A nanobody against a PemK/MazF family toxin

The starting design was a 125-residue nanobody set against a PemK/MazF family toxin from a type II toxin-antitoxin system of Spirochaetales, with all three CDRs touching the target. Both the structures and the binding outcomes described here are predictions, with no experiment behind them. Residues are numbered sequentially along each chain, not by an antibody scheme.

Target: MPKKQTFLSDAEKTPSGAKKRHLRIIITDPDNDQNQVIVSVTTLRYPSQDKSCVLLPGEHPFIKEKSIVDFKRTTVMSYIQIFNGIQKGLLIRKEDISDELLKRIQKAATKSKYISDEIKSMFVYF

Starting nanobody: QVQLQESGGGLVQAGGSLRLSCAASGHTFMIGKMGWFRQAPGKEREFVGAISTPRGRTSYADSVKDRFTISRDNAKNTVYLEMNNLKPEDTAVYYCAAADPFGGLYFGPEYFDYWGQGTQVTVSS

A model of the two together, with the target as the first chain:
């Protein structure tokens, strides 16, 4: 999938009961195994949250409140996972982010202590 | 929606070995990690070990390192727990658990979304 693409995850499909739909952002090109790094956006509500990458209302149509990139939820997904998730309606495509916002997120991700070294090894595909 | 089915539990002598299996069905393409928990009578459910997708990274509780091994068969959407050098204190109901990709690298029970019904492992001395 092209980087800068975004989607919502479908919270109604998880049994945990506390899940909400979150905006997810693809921040790398595919690696040799067609895997890409995905970050998550959440509303800023608590002083303890990581404010290393703050997003303001209007930077994306889905961002209606001051938000952060929650780097603790950073994950890797394959092309097949993303494609099948969209086709089955579990992932809902949203508007792309700007190049400027992508670069801010990538810079913050590189410095984040919440992203494993395994995942950081994929940042060569920025 | 994911369903998990454990198998392979039973009675085994101390020092013996046993292999548990957990088959996943449903929207298995959305599984980000699968793992094992166990609960002995009168105790809290405890983490045993997990394997992440798609990269296959494993993590284990200290109490089972060097004795237990987790592996995955991607084609079958099945995770295995190979238990060696079993001790009476390994006696428990063993639960398979899974989470979507967005749960991160945390292994408390609250970070897993799907659970099997459990399989009894009994280690006799």

In CDR1, F29 lay against target N84, K88 and L90, its backbone hydrogen-bonded to Q81. In CDR2, R55 and R57 formed salt bridges with target E118. In CDR3, P101 and F102 rested on the target strand carrying T75 and M77, and Y106 leaned on K72. Each step was compared with the parent sequence, meaning the best design up to that point.

The first step, R57S, replaced one of the arginines paired with target E118. It was predicted to be neutral and was not kept. The serine hydrogen-bonded to the same glutamate, which may have made up for the lost salt bridge.

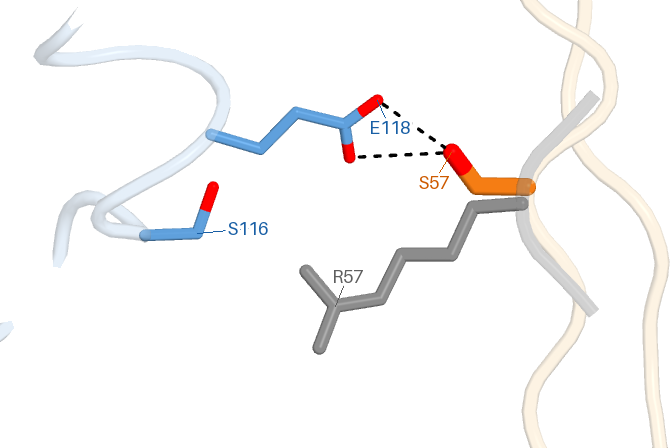
R57S beside target S116 and E118, with the old side chain in gray, the new one in orange and target residues in blue. Each close-up shows one of several predicted models, with close polar atoms joined by dashes; the text counts only contacts that most of the models share.

L105Y changed a CDR3 leucine that only grazed target S116. Predicted binding was improved, and the mutation entered the parent sequence. The tyrosine reached target I119, while F102 picked up L91. The longer aromatic side chain probably covered hydrophobic surface that leucine could not reach.

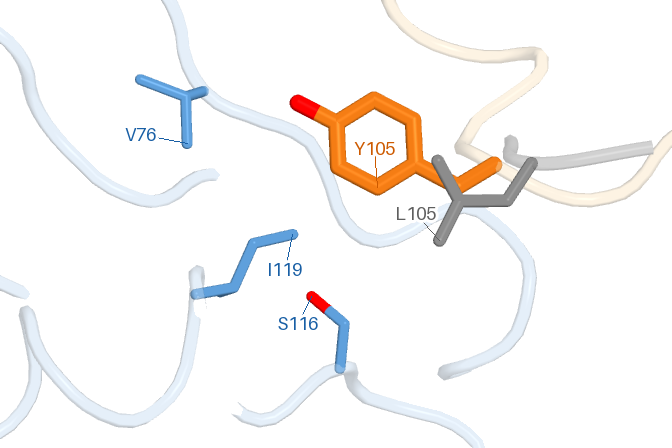
L105Y with target V76, S116 and I119.

F102M and G103Y came together. F102 had been nestled among target F7, S9, R24, T75, M77 and L91, with a backbone hydrogen bond to R73, whereas G103 hardly met K72 and R73. Predicted affinity was far lower, and the pair was dropped. No reliable pose emerged, so there were no new contacts to interpret. Losing the well-surrounded ring is a plausible cause, but the tyrosine may have contributed.

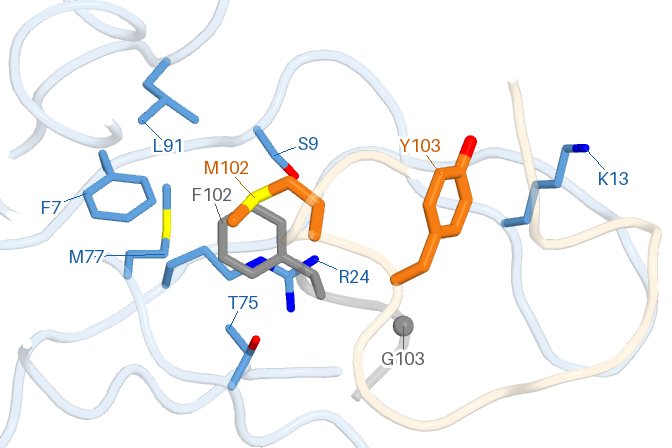
F102M and G103Y with target F7, S9, K13, R24, T75, M77 and L91.

P101W and F102W put tryptophans in place of that phenylalanine and the preceding proline, which sat on target T75 and M77 and bonded to T75 through its backbone. This variant was expected to be a weaker binder and was set aside. W101 kept the backbone bond but traded packing on T75 for L91. W102 added I38 and a hydrogen bond to S9, while binder H27 lost target L90. Two bulky rings may have shifted the fit enough to outweigh the additions.

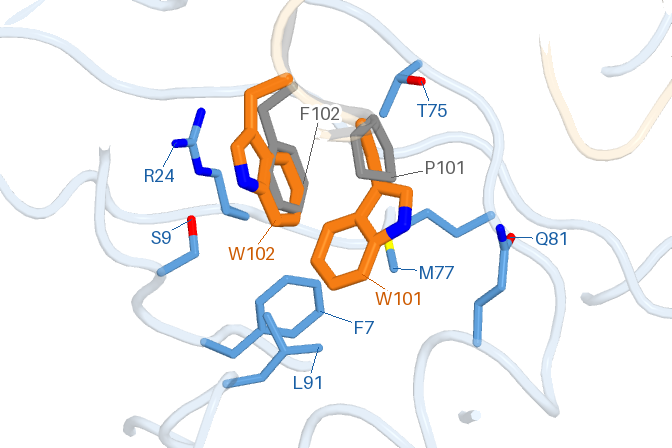
P101W and F102W with target F7, S9, R24, T75, M77, Q81 and L91.

The next step combined P101L, at the same proline, with Y111Q, at a tyrosine resting on target R73. The pair was predicted to be strongly deleterious and was discarded. Leucine, like tryptophan, kept the backbone bond but no longer packed against T75. Q111 made no lasting contact, and binder Y106 came off K72. Proline's rigid ring may help shape CDR3, although its replacement cannot be separated from the loss of the tyrosine.

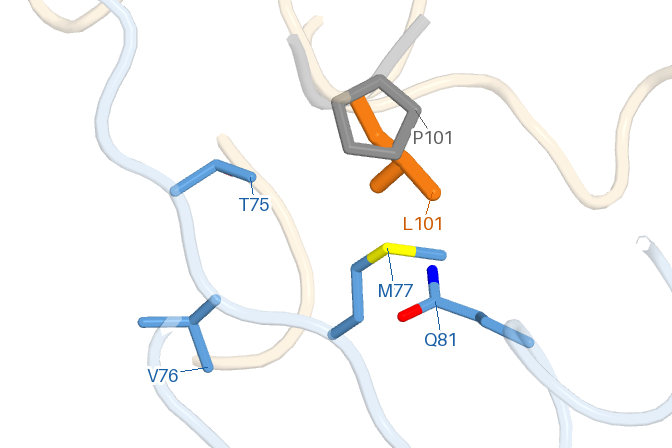
P101L with target T75, V76, M77 and Q81.

R55L and G103R replaced an arginine salt-bridged to target E118 and the glycine near K72 and R73. Predicted binding was greatly improved, and both joined the parent sequence. L55 lay against V76 as well as E118, R103 reached E12, and F29 gained G85. The contacts of F102 with L91, Y105 with I119 and Y111 with R73 were lost. Leucine probably suited the nonpolar V76, and arginine the acidic E12, though no salt bridge was seen there. Neither mutation was tested alone, so the credit is shared.

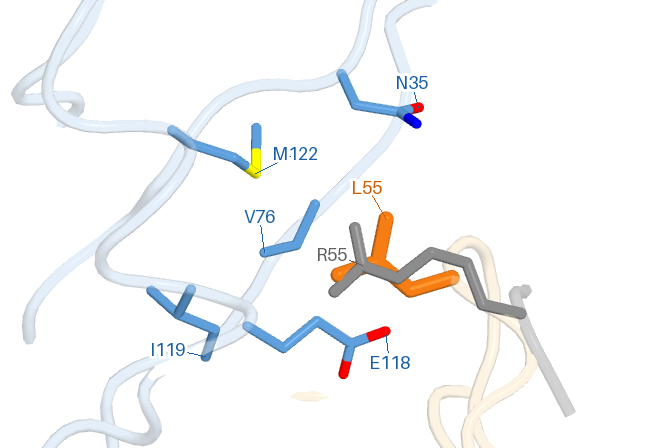
R55L with target N35, V76, E118, I119 and M122.

P54V and D113Y altered a CDR2 proline seated on target N35, V76 and M77, and an aspartate that just brushed A11. Predicted affinity was much lower, so the parent sequence stood. Valine held only V76, and Y113 merely skimmed E12 and K13, although Y105 regained I119. The thinner packing at position 54 offered one likely explanation.

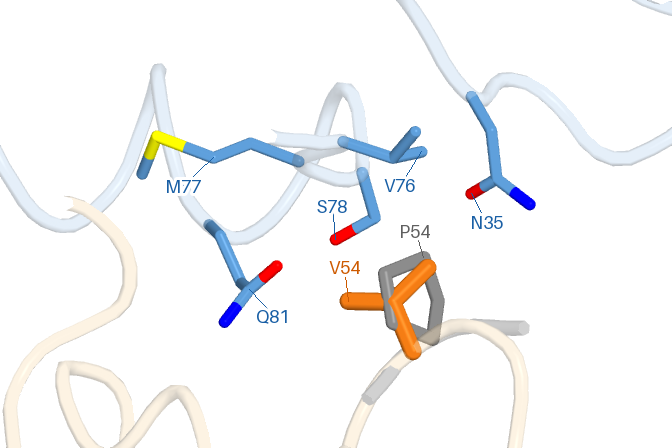
P54V with target N35, V76, M77, S78 and Q81.

P54V was then made alone, removing the same proline from N35, V76 and M77. Predicted binding was reduced, and it was not retained. Valine touched N35 and V76 but again missed M77, and new contacts from M30 to target M77 and from F102 to L91 did not compensate. Proline seemed to fit this spot better, perhaps also by stiffening the loop. The milder loss suggested that D113Y had carried its own cost, which its contacts did not explain.

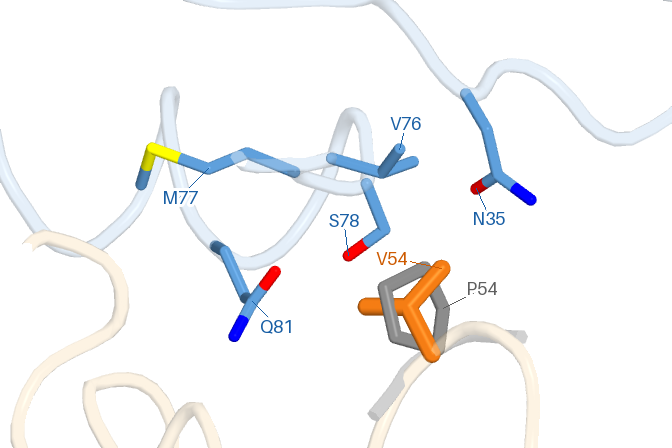
P54V on its own, with target N35, V76, M77, S78 and Q81.

F29M and F102Y changed two phenylalanines, one lying on target N84, G85, K88 and L90, the other among F7, S9, R24, T75 and M77. The result was expected to be a far weaker binder and went no further. M29 lost G85 and L90. Y102 kept S9 and R24 and made a backbone bond to R73, but left F7, T75 and M77. P101 also lost its packing on T75, and R103 on E12. Both sites thus gave up nonpolar contact, and the added hydroxyl may have been hard to accommodate.

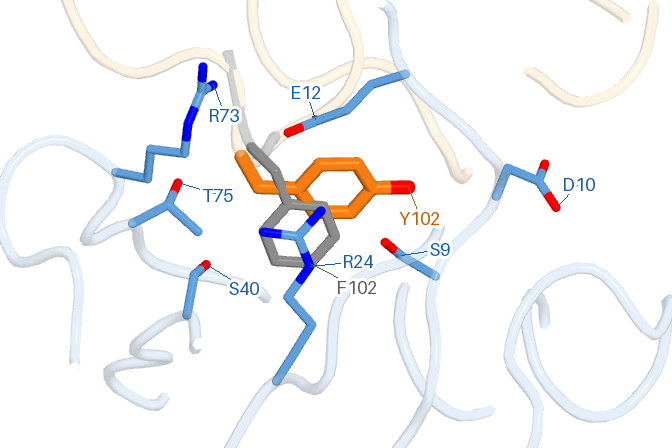
F102Y with target S9, D10, E12, R24, S40, R73 and T75.

F29I revisited the CDR1 phenylalanine, together with Y106F at the tyrosine on target K72. This combination was predicted to be deleterious and was left behind. F106 stayed on K72 and F102 gained I38, but I29 lost G85 and K88, and binder I31 lost a backbone hydrogen bond to Q81. A short branched side chain probably could not span the target helix as the ring had.

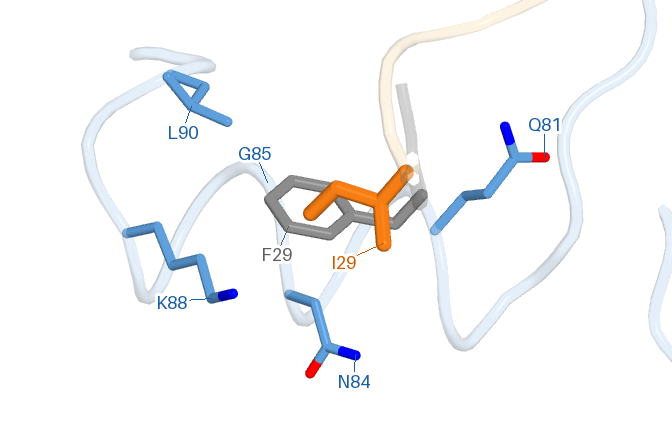
F29I with target Q81, N84, G85, K88 and L90.

L55F and D113G replaced the leucine on target V76 and E118 and the aspartate near A11. Predicted affinity was lower, and neither was kept. F55 gave up V76 and reached I119 and M122, while G113 had no stable contact. Despite gains by M30 and Y106, F29 lost G85, I31 its bond to Q81, and P54 its contact with N35. The larger ring may have displaced the neighbouring loops, or glycine may have loosened CDR3.

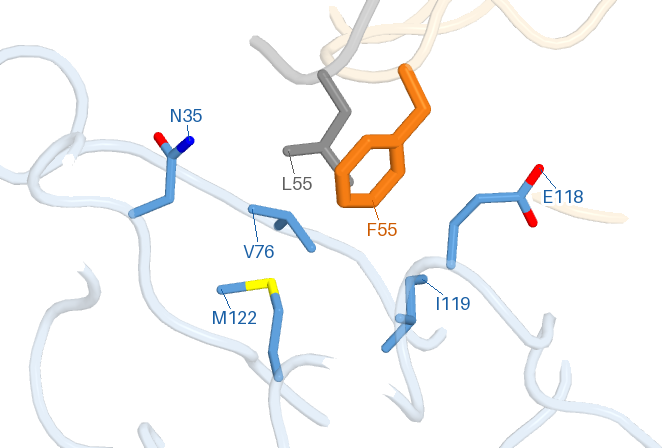
L55F with target N35, V76, E118, I119 and M122.

Y106F by itself removed the hydroxyl from the ring resting on target K72. Predicted binding was essentially unchanged, and tyrosine stayed in the parent sequence. The ring remained on K72, although M30 lost L91 and R103 lost E12. The hydroxyl therefore seemed dispensable, pointing to F29I as the main liability in the earlier pair.

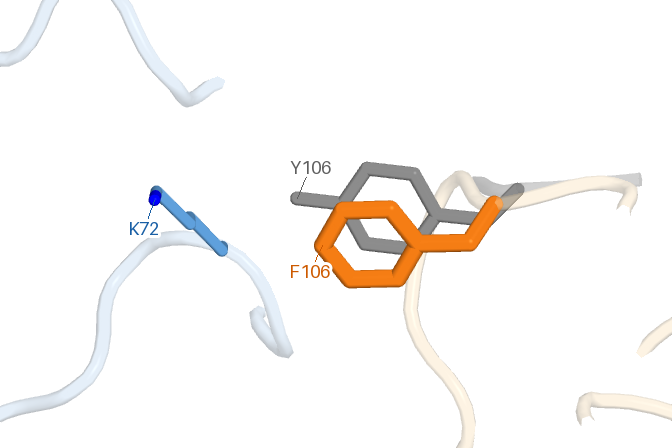
Y106F with target K72.

F29S put a small polar residue where the ring had covered target N84, G85, K88 and L90. It was expected to be a weaker binder and was not adopted. Serine preserved the backbone bond to Q81 but touched only that residue. Methionine and isoleucine had kept the bond too, so the advantage of phenylalanine most likely lay in its broad packing surface.

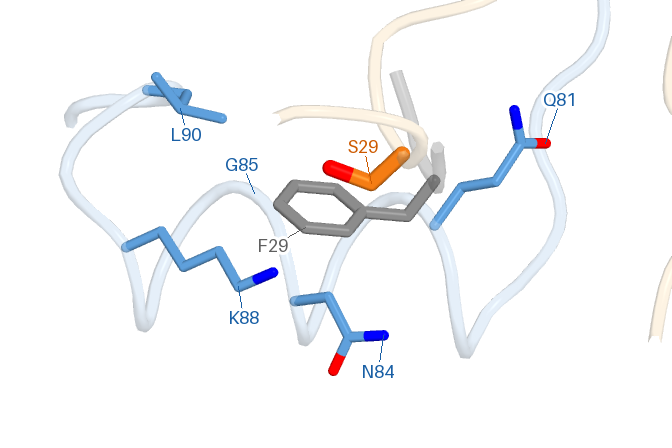
F29S with target Q81, N84, G85, K88 and L90.

S52T and T53I changed a CDR2 serine with no persistent target contact and a threonine at the fringe of target V76 and Q81. The pair was predicted to be beneficial, and both were carried forward. Their own contacts stayed as sparse as before, but P54 gained S78, R57 formed a salt bridge with E118, and Y105 returned to I119. The effect was probably indirect, through the seating of the loop, and could not be assigned to either mutation.

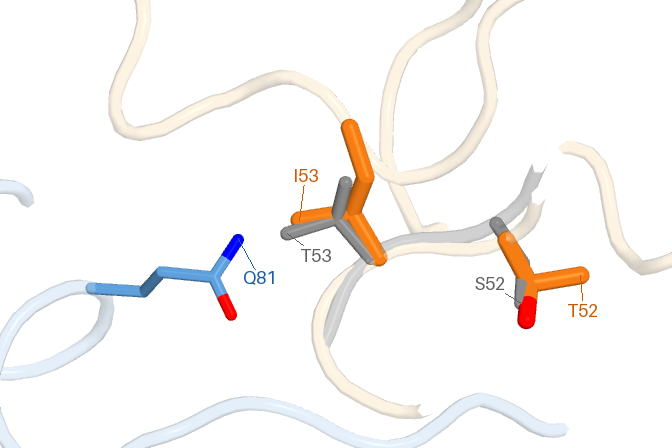
S52T and T53I with target Q81.

P54V was also paired with F102H. The proline now touched target N35, V76, M77 and S78, and the phenylalanine F7, R24, T75 and M77. Predicted binding was sharply reduced, and the parent sequence was retained. Valine lost M77 and S78, and histidine kept only R24 and the backbone bond to R73, while M30 gained M77 and Q81. Valine had already been unfavorable alone, and a smaller, more polar ring at position 102 probably deepened the loss.

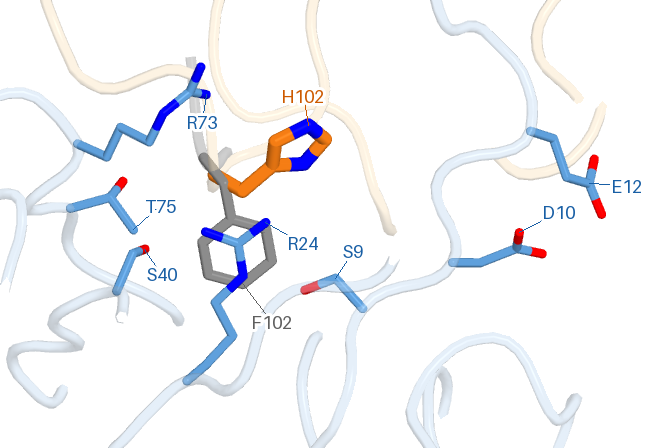
F102H with target S9, D10, E12, R24, S40, R73 and T75.

The best design overall carried S52T, T53I, R55L, G103R and L105Y. Its interface was modelled with confidence, and its predicted binding was far better than that of the starting nanobody.

Final nanobody: QVQLQESGGGLVQAGGSLRLSCAASGHTFMIGKMGWFRQAPGKEREFVGAITIPLGRTSYADSVKDRFTISRDNAKNTVYLEMNNLKPEDTAVYYCAAADPFRGYYFGPEYFDYWGQGTQVTVSS

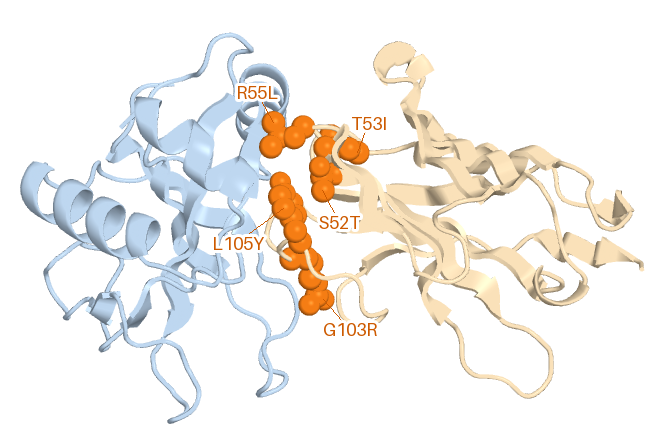
The final complex, with the target in pale blue, the binder in pale orange and the side chains that differ from the start as orange spheres.

The predictions favored a binder that covered the target strand from T75 to S78 with compact nonpolar side chains: prolines at 54 and 101, and phenylalanine at 102, reaching across to F7 and R24. Every replacement at these positions accompanied lower predicted affinity, though only P54V was isolated. The target helix from Q81 to K88, with the adjoining L90, was best served by phenylalanine at 29 and backbone hydrogen bonds to Q81.

Around that core, the models favored tyrosine at 105 against target I119, leucine at 55 on V76 together with arginine at 103 near E12, and the T52 and I53 pair in CDR2. They tolerated serine at 57 and either phenylalanine or tyrosine at 106. They argued against replacing either proline, shrinking the side chain at 29, or putting a larger, more flexible or more polar residue at 102, and, less firmly, against enlarging L55 or changing D113.